The target is the citrate lyase acyl carrier protein of Lactiplantibacillus plantarum.

Target sequence: MEIKTTAVAGTLESSDIQIMLMAGDNGIQIDLESDVIKQFGAQIKHVITTTLQQLNIDNVKVRAVDKGALDCVIKARTITAAQRALETTTPAWEVL

Starting minibinder: GEEEEATKRERRREFYQLMESAKKEFKALFEGEEGANDPETKKFADRFARFLEKEKRDFEREMEAQQ

The predicted pose of the binder on its target:
């Protein structure tokens, strides 16, 4: 599936992550900003990528600004951003 | 110490507020139009809420295990 619109979920508050999804044509490409990028950048990108793959999104550009989010927060915000970008409320049972 | 316990309480409060924020943001997808009345969509929203409740329980277990 391909996204239909640019969409955002999450906030820039402490312990949150803001996820922006934009049109892309070369797989899942993630631009991540995080104060803990050296320690956790790969893990943060992994959670975002896995969540998008489970939602059957093949091509998308991601801008993520992490303020210390736990994996569950990253997954939650990514699901919401993705559903907004797909303009759908169709259940994605596999992601949960 | 007392500062460590105060920090844990603040982190717990922040996490719970964040879980509520994430749940509300997700559920807002289903507000308004015909999607709000679809039983499958409601089940999906409830499953998302249960996912967050499980994460809250796991968070509490982690906090208690850090004694």

None of these binders was made or assayed, so all structures and effects on binding are predictions.

Design 1 introduced F15->W + M19->L + F30->W into the starting binder. F15 had packed against target L70 and C72, M19 had grazed target C72 and V73, and F30 had rested on target T89. The modelled interaction became much weaker, and no reliable pose emerged. The tryptophans may have been too bulky, but no substitution could be singled out.

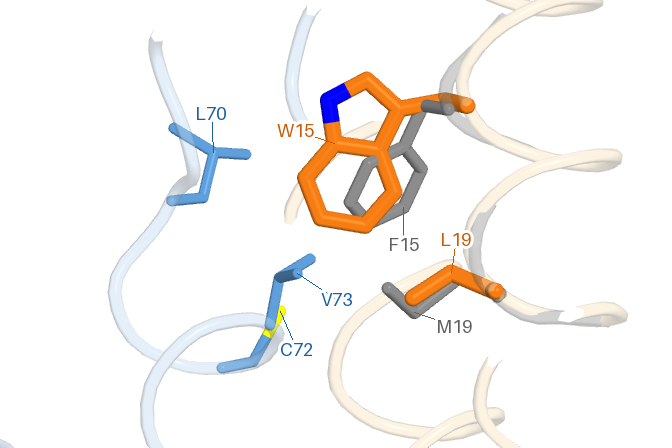
F15->W and M19->L near target L70, C72 and V73, with old side chains gray, new ones orange and target residues blue. Throughout, dashed lines are the polar contacts of just the one model drawn; the text follows the consensus of the predictions, so the two can differ.

Design 2 combined E14->R + K43->R + F51->M. E14 had hydrogen-bonded to target S14 and S15, K43 had brushed target W93, and F51 had packed on target C72, K75 and L96. The set was predicted to be deleterious. R14 lost both hydrogen bonds, R43 remained peripheral, and M51 kept only target L96. These losses apparently outweighed new contacts from binder E40 to target P91 and W93.

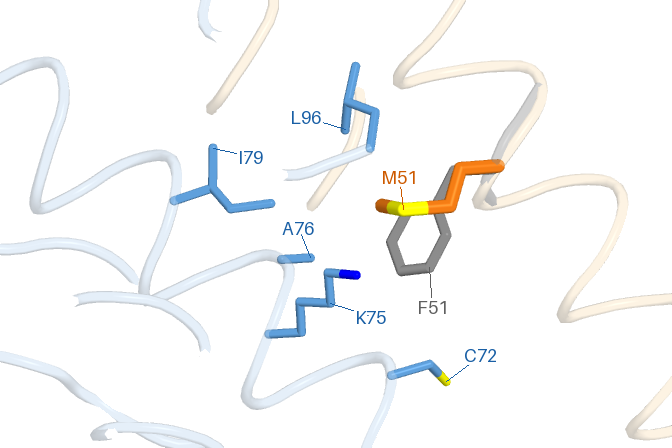
F51->M with target C72, K75, A76, I79 and L96.

In design 3, F26->M + F48->L + F51->W altered a group of aromatic residues. F26 had touched target I79, F48 target A76, I79 and L96, and F51 target C72, K75 and L96. A much weaker modelled interaction resulted. M26 added target A76, but L48 kept only target L96 and W51 lost target K75. Binder F30 gained contacts while E25 lost its hold on target A9, G10 and T80, suggesting that the reshaped core had shifted the binder.

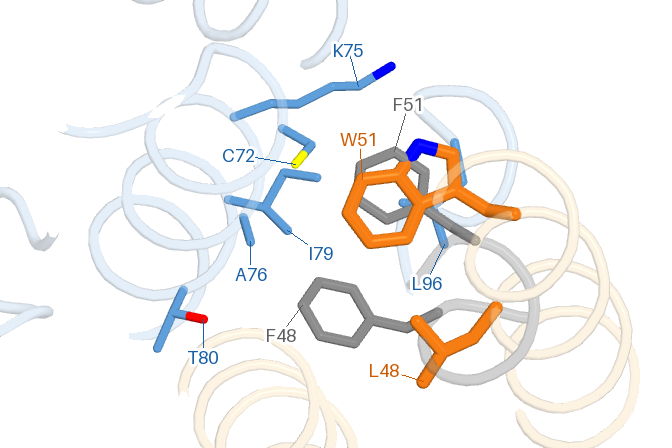
F51->W and F48->L with target C72, K75, A76, I79, T80 and L96.

Design 4, E14->A + F48->E, replaced the hydrogen-bond partner of target S14 and S15 and the ring lying on target A76, I79 and L96. The pair was predicted to be strongly deleterious, leaving no dependable pose. Burying a carboxylate among nonpolar side chains was probably costly, and alanine could not supply the glutamate's hydrogen bonds.

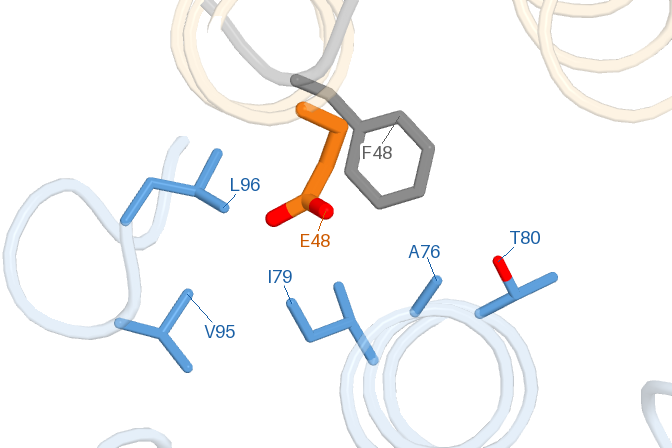
F48->E laid onto the earlier design's pose, with target A76, I79, T80, V95 and L96.

Design 5 carried A22->F + F26->M + F44->Y. A22 had lain just within reach of target A76 and R77, F26 had packed on target I79, and F44 on target P91, A92, W93 and L96. The modelled interaction weakened sharply, and the binder could not be placed with confidence. A ring at position 22 may have crowded the target helix, although this was not tested alone.

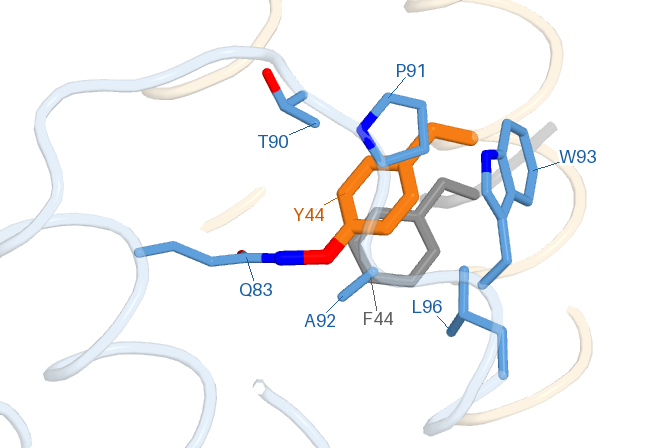
F44->Y with target Q83, T90, P91, A92, W93 and L96.

Design 6 paired F15->K + F44->Y, replacing the rings that met target L70 and C72 and target P91, A92, W93 and L96, respectively. The modelled interaction got stronger, and this became the working design. K15 still packed on target L70 and formed hydrogen bonds to target S15 and the G68 backbone. Y44 kept the old contacts and added hydrogen bonds to target Q83 and the A92 backbone, while binder M19 now packed on target C72. Both new side chains plausibly helped by combining packing with a polar tip. Y44 was therefore unlikely to explain design 5 by itself.

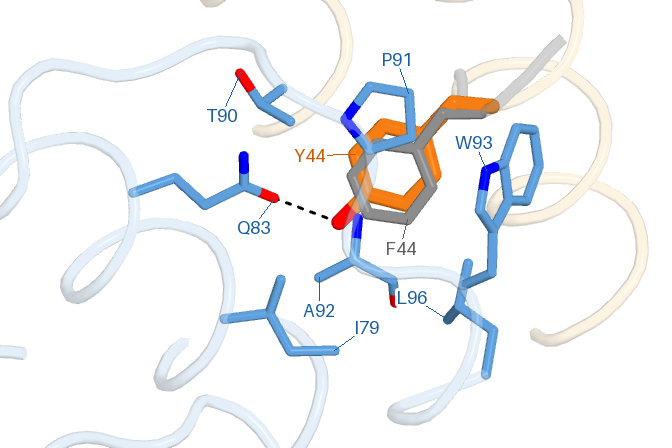
F44->Y with target I79, Q83, T90, P91, A92, W93 and L96.

Design 7 added T7->R + F48->M + F51->M. T7 had no persistent contact, whereas F48 covered target A76, I79 and L96, and F51 covered target C72, K75 and L96. The combination was predicted to be neutral and was not retained. R7 stayed clear of the target, M48 preserved the ring's contacts, and M51 kept only target C72. Flexible, nonpolar methionine seemed an adequate replacement at position 48.

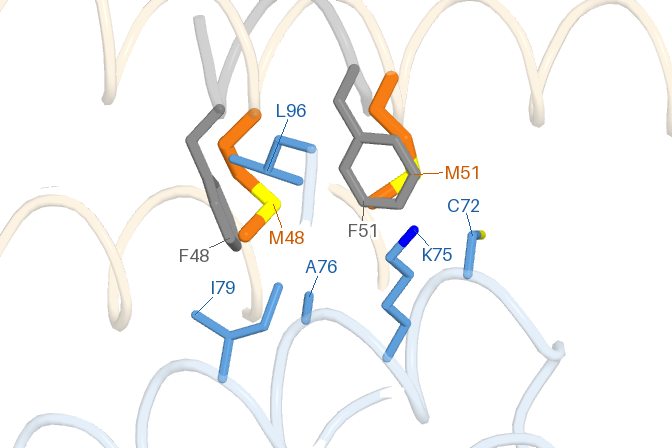
F48->M and F51->M with target C72, K75, A76, I79 and L96.

In design 8, M19->L + K43->E changed one residue packed on target C72 and another that skimmed target W93. The modelled interaction was far weaker. E43 packed on target W93, but L19 only grazed target C72 and V73. Binder K15 also lost its hydrogen bond to target S15, and binder R47 its packing on target L96. Shorter, branched leucine may have lacked methionine's reach.

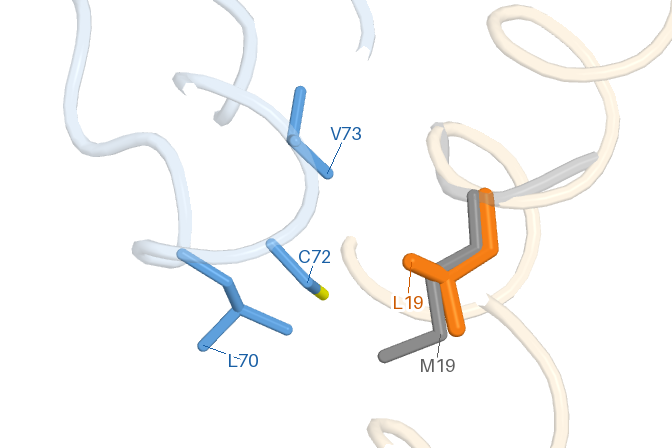
M19->L with target L70, C72 and V73.

Design 9 comprised E33->K + K43->E + F48->M. Loop residue E33 had no lasting contact, K43 lightly touched target W93, and F48 packed on target A76, I79 and L96. Predicted to be beneficial, the set was adopted as the working design. K33 reached target T89, E43 packed on target W93, and M48 held target A76 and L96. The added packing at the edge may have outweighed losses that included the hydrogen bond from binder K15 to target S15. The presence of E43 here pointed to L19 as the likelier liability in design 8.

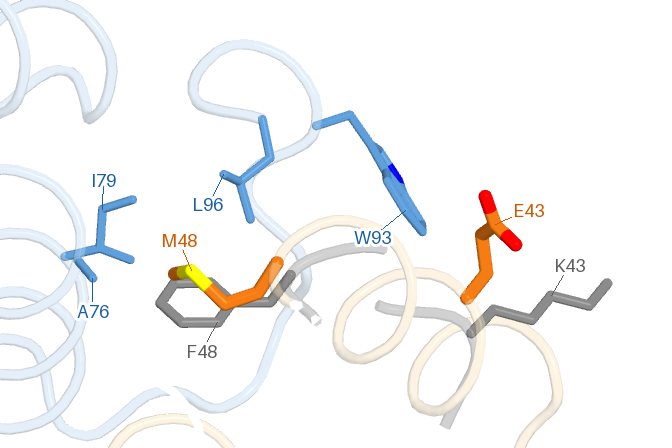
F48->M and K43->E with target A76, I79, W93 and L96.

Design 10, M19->L + F51->M, changed two residues packed on target C72, of which F51 also met target K75 and L96. The prediction was strongly deleterious. L19 made only glancing contacts, M51 lost target L96, and binder E14 lost its hydrogen bond to target S15. Since M51 had been tolerated in design 7, leucine was again the stronger suspect.

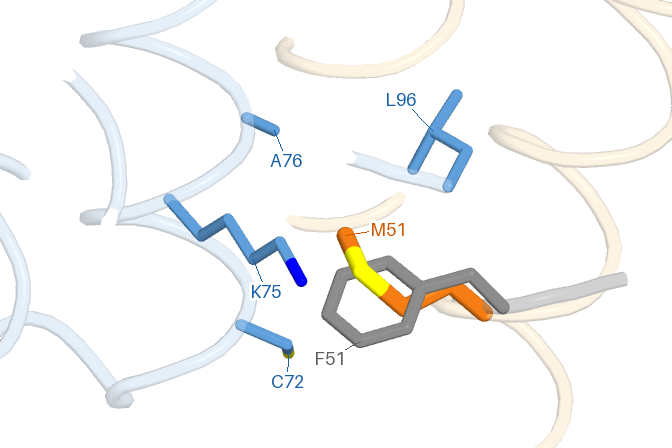
F51->M with target C72, K75, A76 and L96.

Design 11 used M19->L + E34->P, altering the contact with target C72 and a loop residue with no regular target partner. The modelled interaction became considerably weaker. L19 scarcely reached target C72 and V73, and binder R47 lost its hydrogen bond to the target L96 backbone. P34 made no steady contact, though it could have strained the loop.

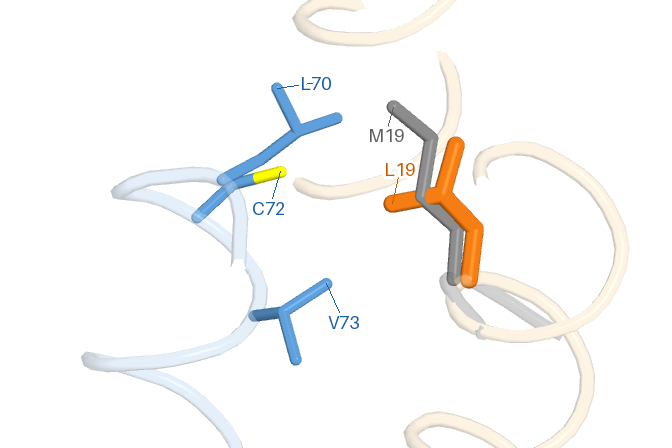
M19->L beside target L70, C72 and V73.

Design 12 carried M19->L + K23->F + T41->V. Of the original residues, only M19 had a stable target contact, with C72. The set was predicted to be highly deleterious and gave no credible pose, so the effect of L19 could not be separated from that of the other nonpolar replacements.

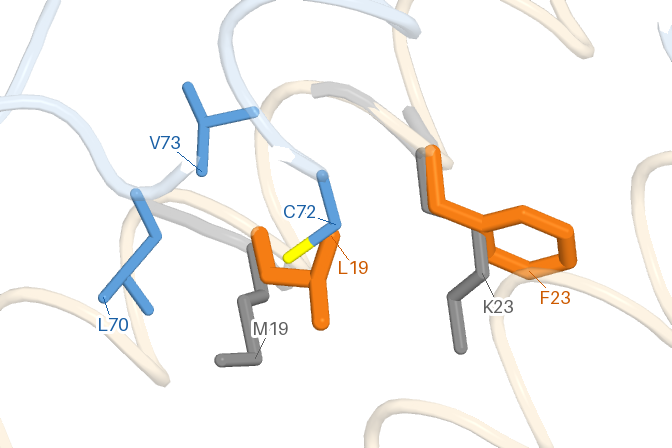
M19->L and K23->F with target L70, C72 and V73.

In design 13, M19->L + E20->D + F51->M involved the two residues packed on target C72, plus E20, which had no consistent contact. The modelled interaction again got much weaker. The changes resembled those in design 10, D20 stayed off the target, and binder F59 lost target L70. Every design containing L19 had fared much worse, implicating it even though it never appeared alone.

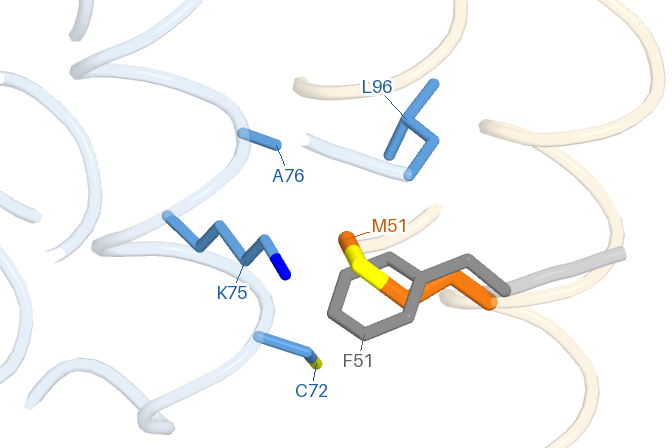
F51->M beside target C72, K75, A76 and L96.

Design 14, L18->A + E43->A, shortened side chains that had packed on target S15 and D16 and on target W93, respectively. The predicted effect was neutral, and the working design was unchanged. A18 contacted target D16 and V73, while A43 hardly touched target W93. New packing by binder E14, E40 and M48 may have compensated, and neither long side chain appeared essential.

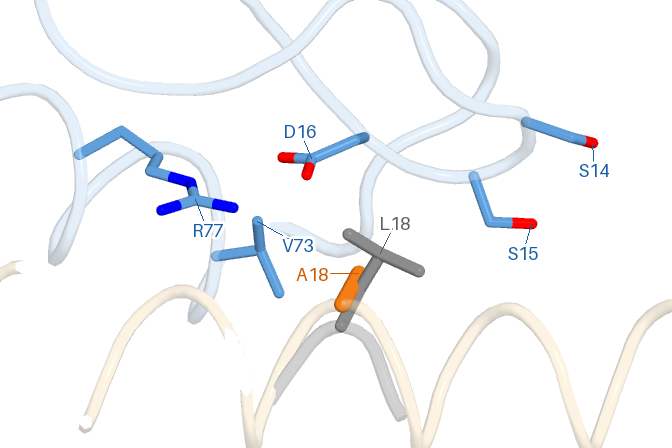
L18->A with target S14, S15, D16, V73 and R77.

Design 15 combined L29->T + Y44->H + R47->A. L29 had packed on target T80, Q83 and R84. Y44 had spanned target Q83, P91, A92, W93 and L96, and R47 had packed on the last two and hydrogen-bonded to the target L96 backbone. The modelled interaction got weaker. T29 kept only target R84, H44 only target P91 and A92, and A47 retained the packing without the hydrogen bond. The smaller side chains probably left this surface less well covered.

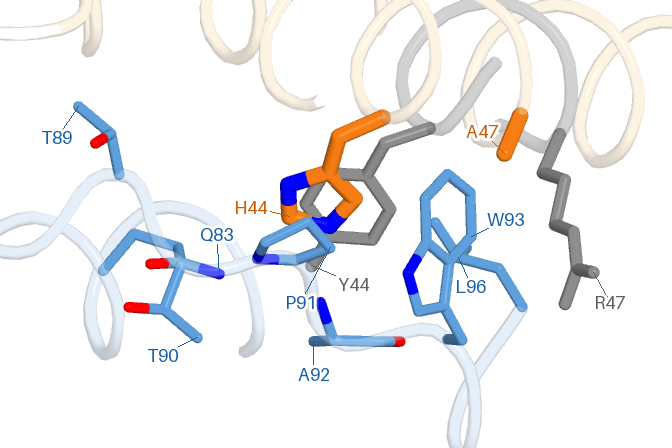
Y44->H and R47->A with target Q83, T89, T90, P91, A92, W93 and L96.

Design 16 introduced E43->D + F51->Y, where E43 had rested on target W93 and F51 on target C72, K75 and L96. The pair was predicted to be neutral and was not carried forward. Both replacements preserved those contacts, and the added hydroxyl found no hydrogen-bond partner on the target, which may explain the lack of gain.

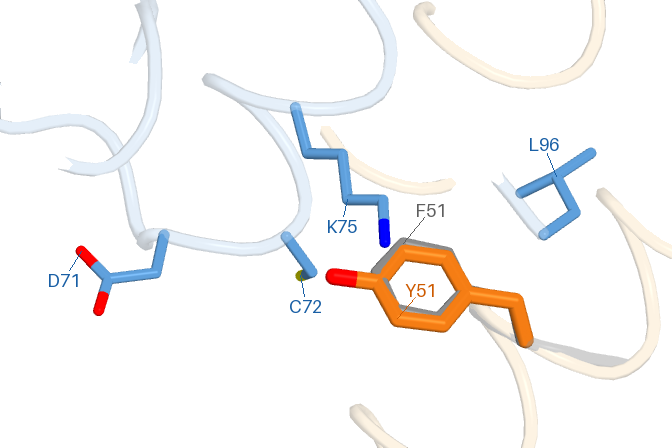
F51->Y with target D71, C72, K75 and L96.

The best overall was design 9, carrying F15->K + E33->K + K43->E + F44->Y + F48->M. Its modelled interaction was much stronger than that of the starting binder, with a confidently predicted interface.

Final sequence: GEEEEATKRERRREKYQLMESAKKEFKALFEGKEGANDPETKEYADRMARFLEKEKRDFEREMEAQQ

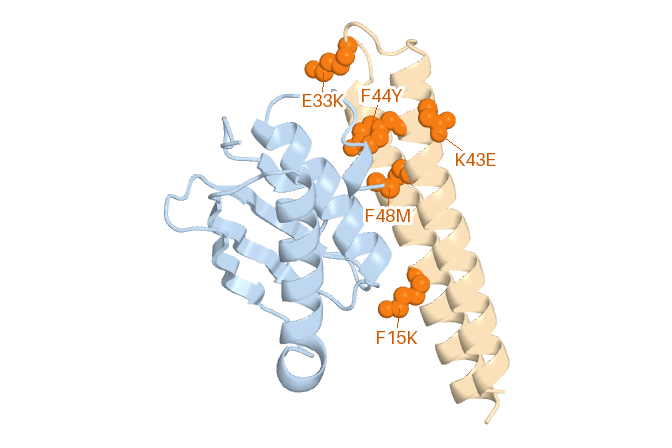
The final complex, with the target pale blue, the binder pale orange and side chains that differ from the start as orange spheres.

For this target, the predictions favor a nonpolar core edged by hydrogen bonds. The core used binder M19, F26, methionine or phenylalanine at 48, and preferably phenylalanine or tyrosine at 51 to cover target C72, K75, A76, I79 and L96. At one edge, binder E14 and K15 supplied polar groups for target S14, S15 and the G68 backbone. At the other, binder L29, Y44 and R47 offered reach and hydrogen bonds around target Q83, A92, W93 and L96, with K33 extending to target T89. Binder E25, never substituted, formed salt bridges with target R77 and R84, while binder positions 18 and 43 tolerated alanine. Although the substitutions were always assessed in combination, the predictions argue against leucine at binder position 19, a charge at 48, added bulk at 15 or 22, and shortening 29, 44 and 47 together.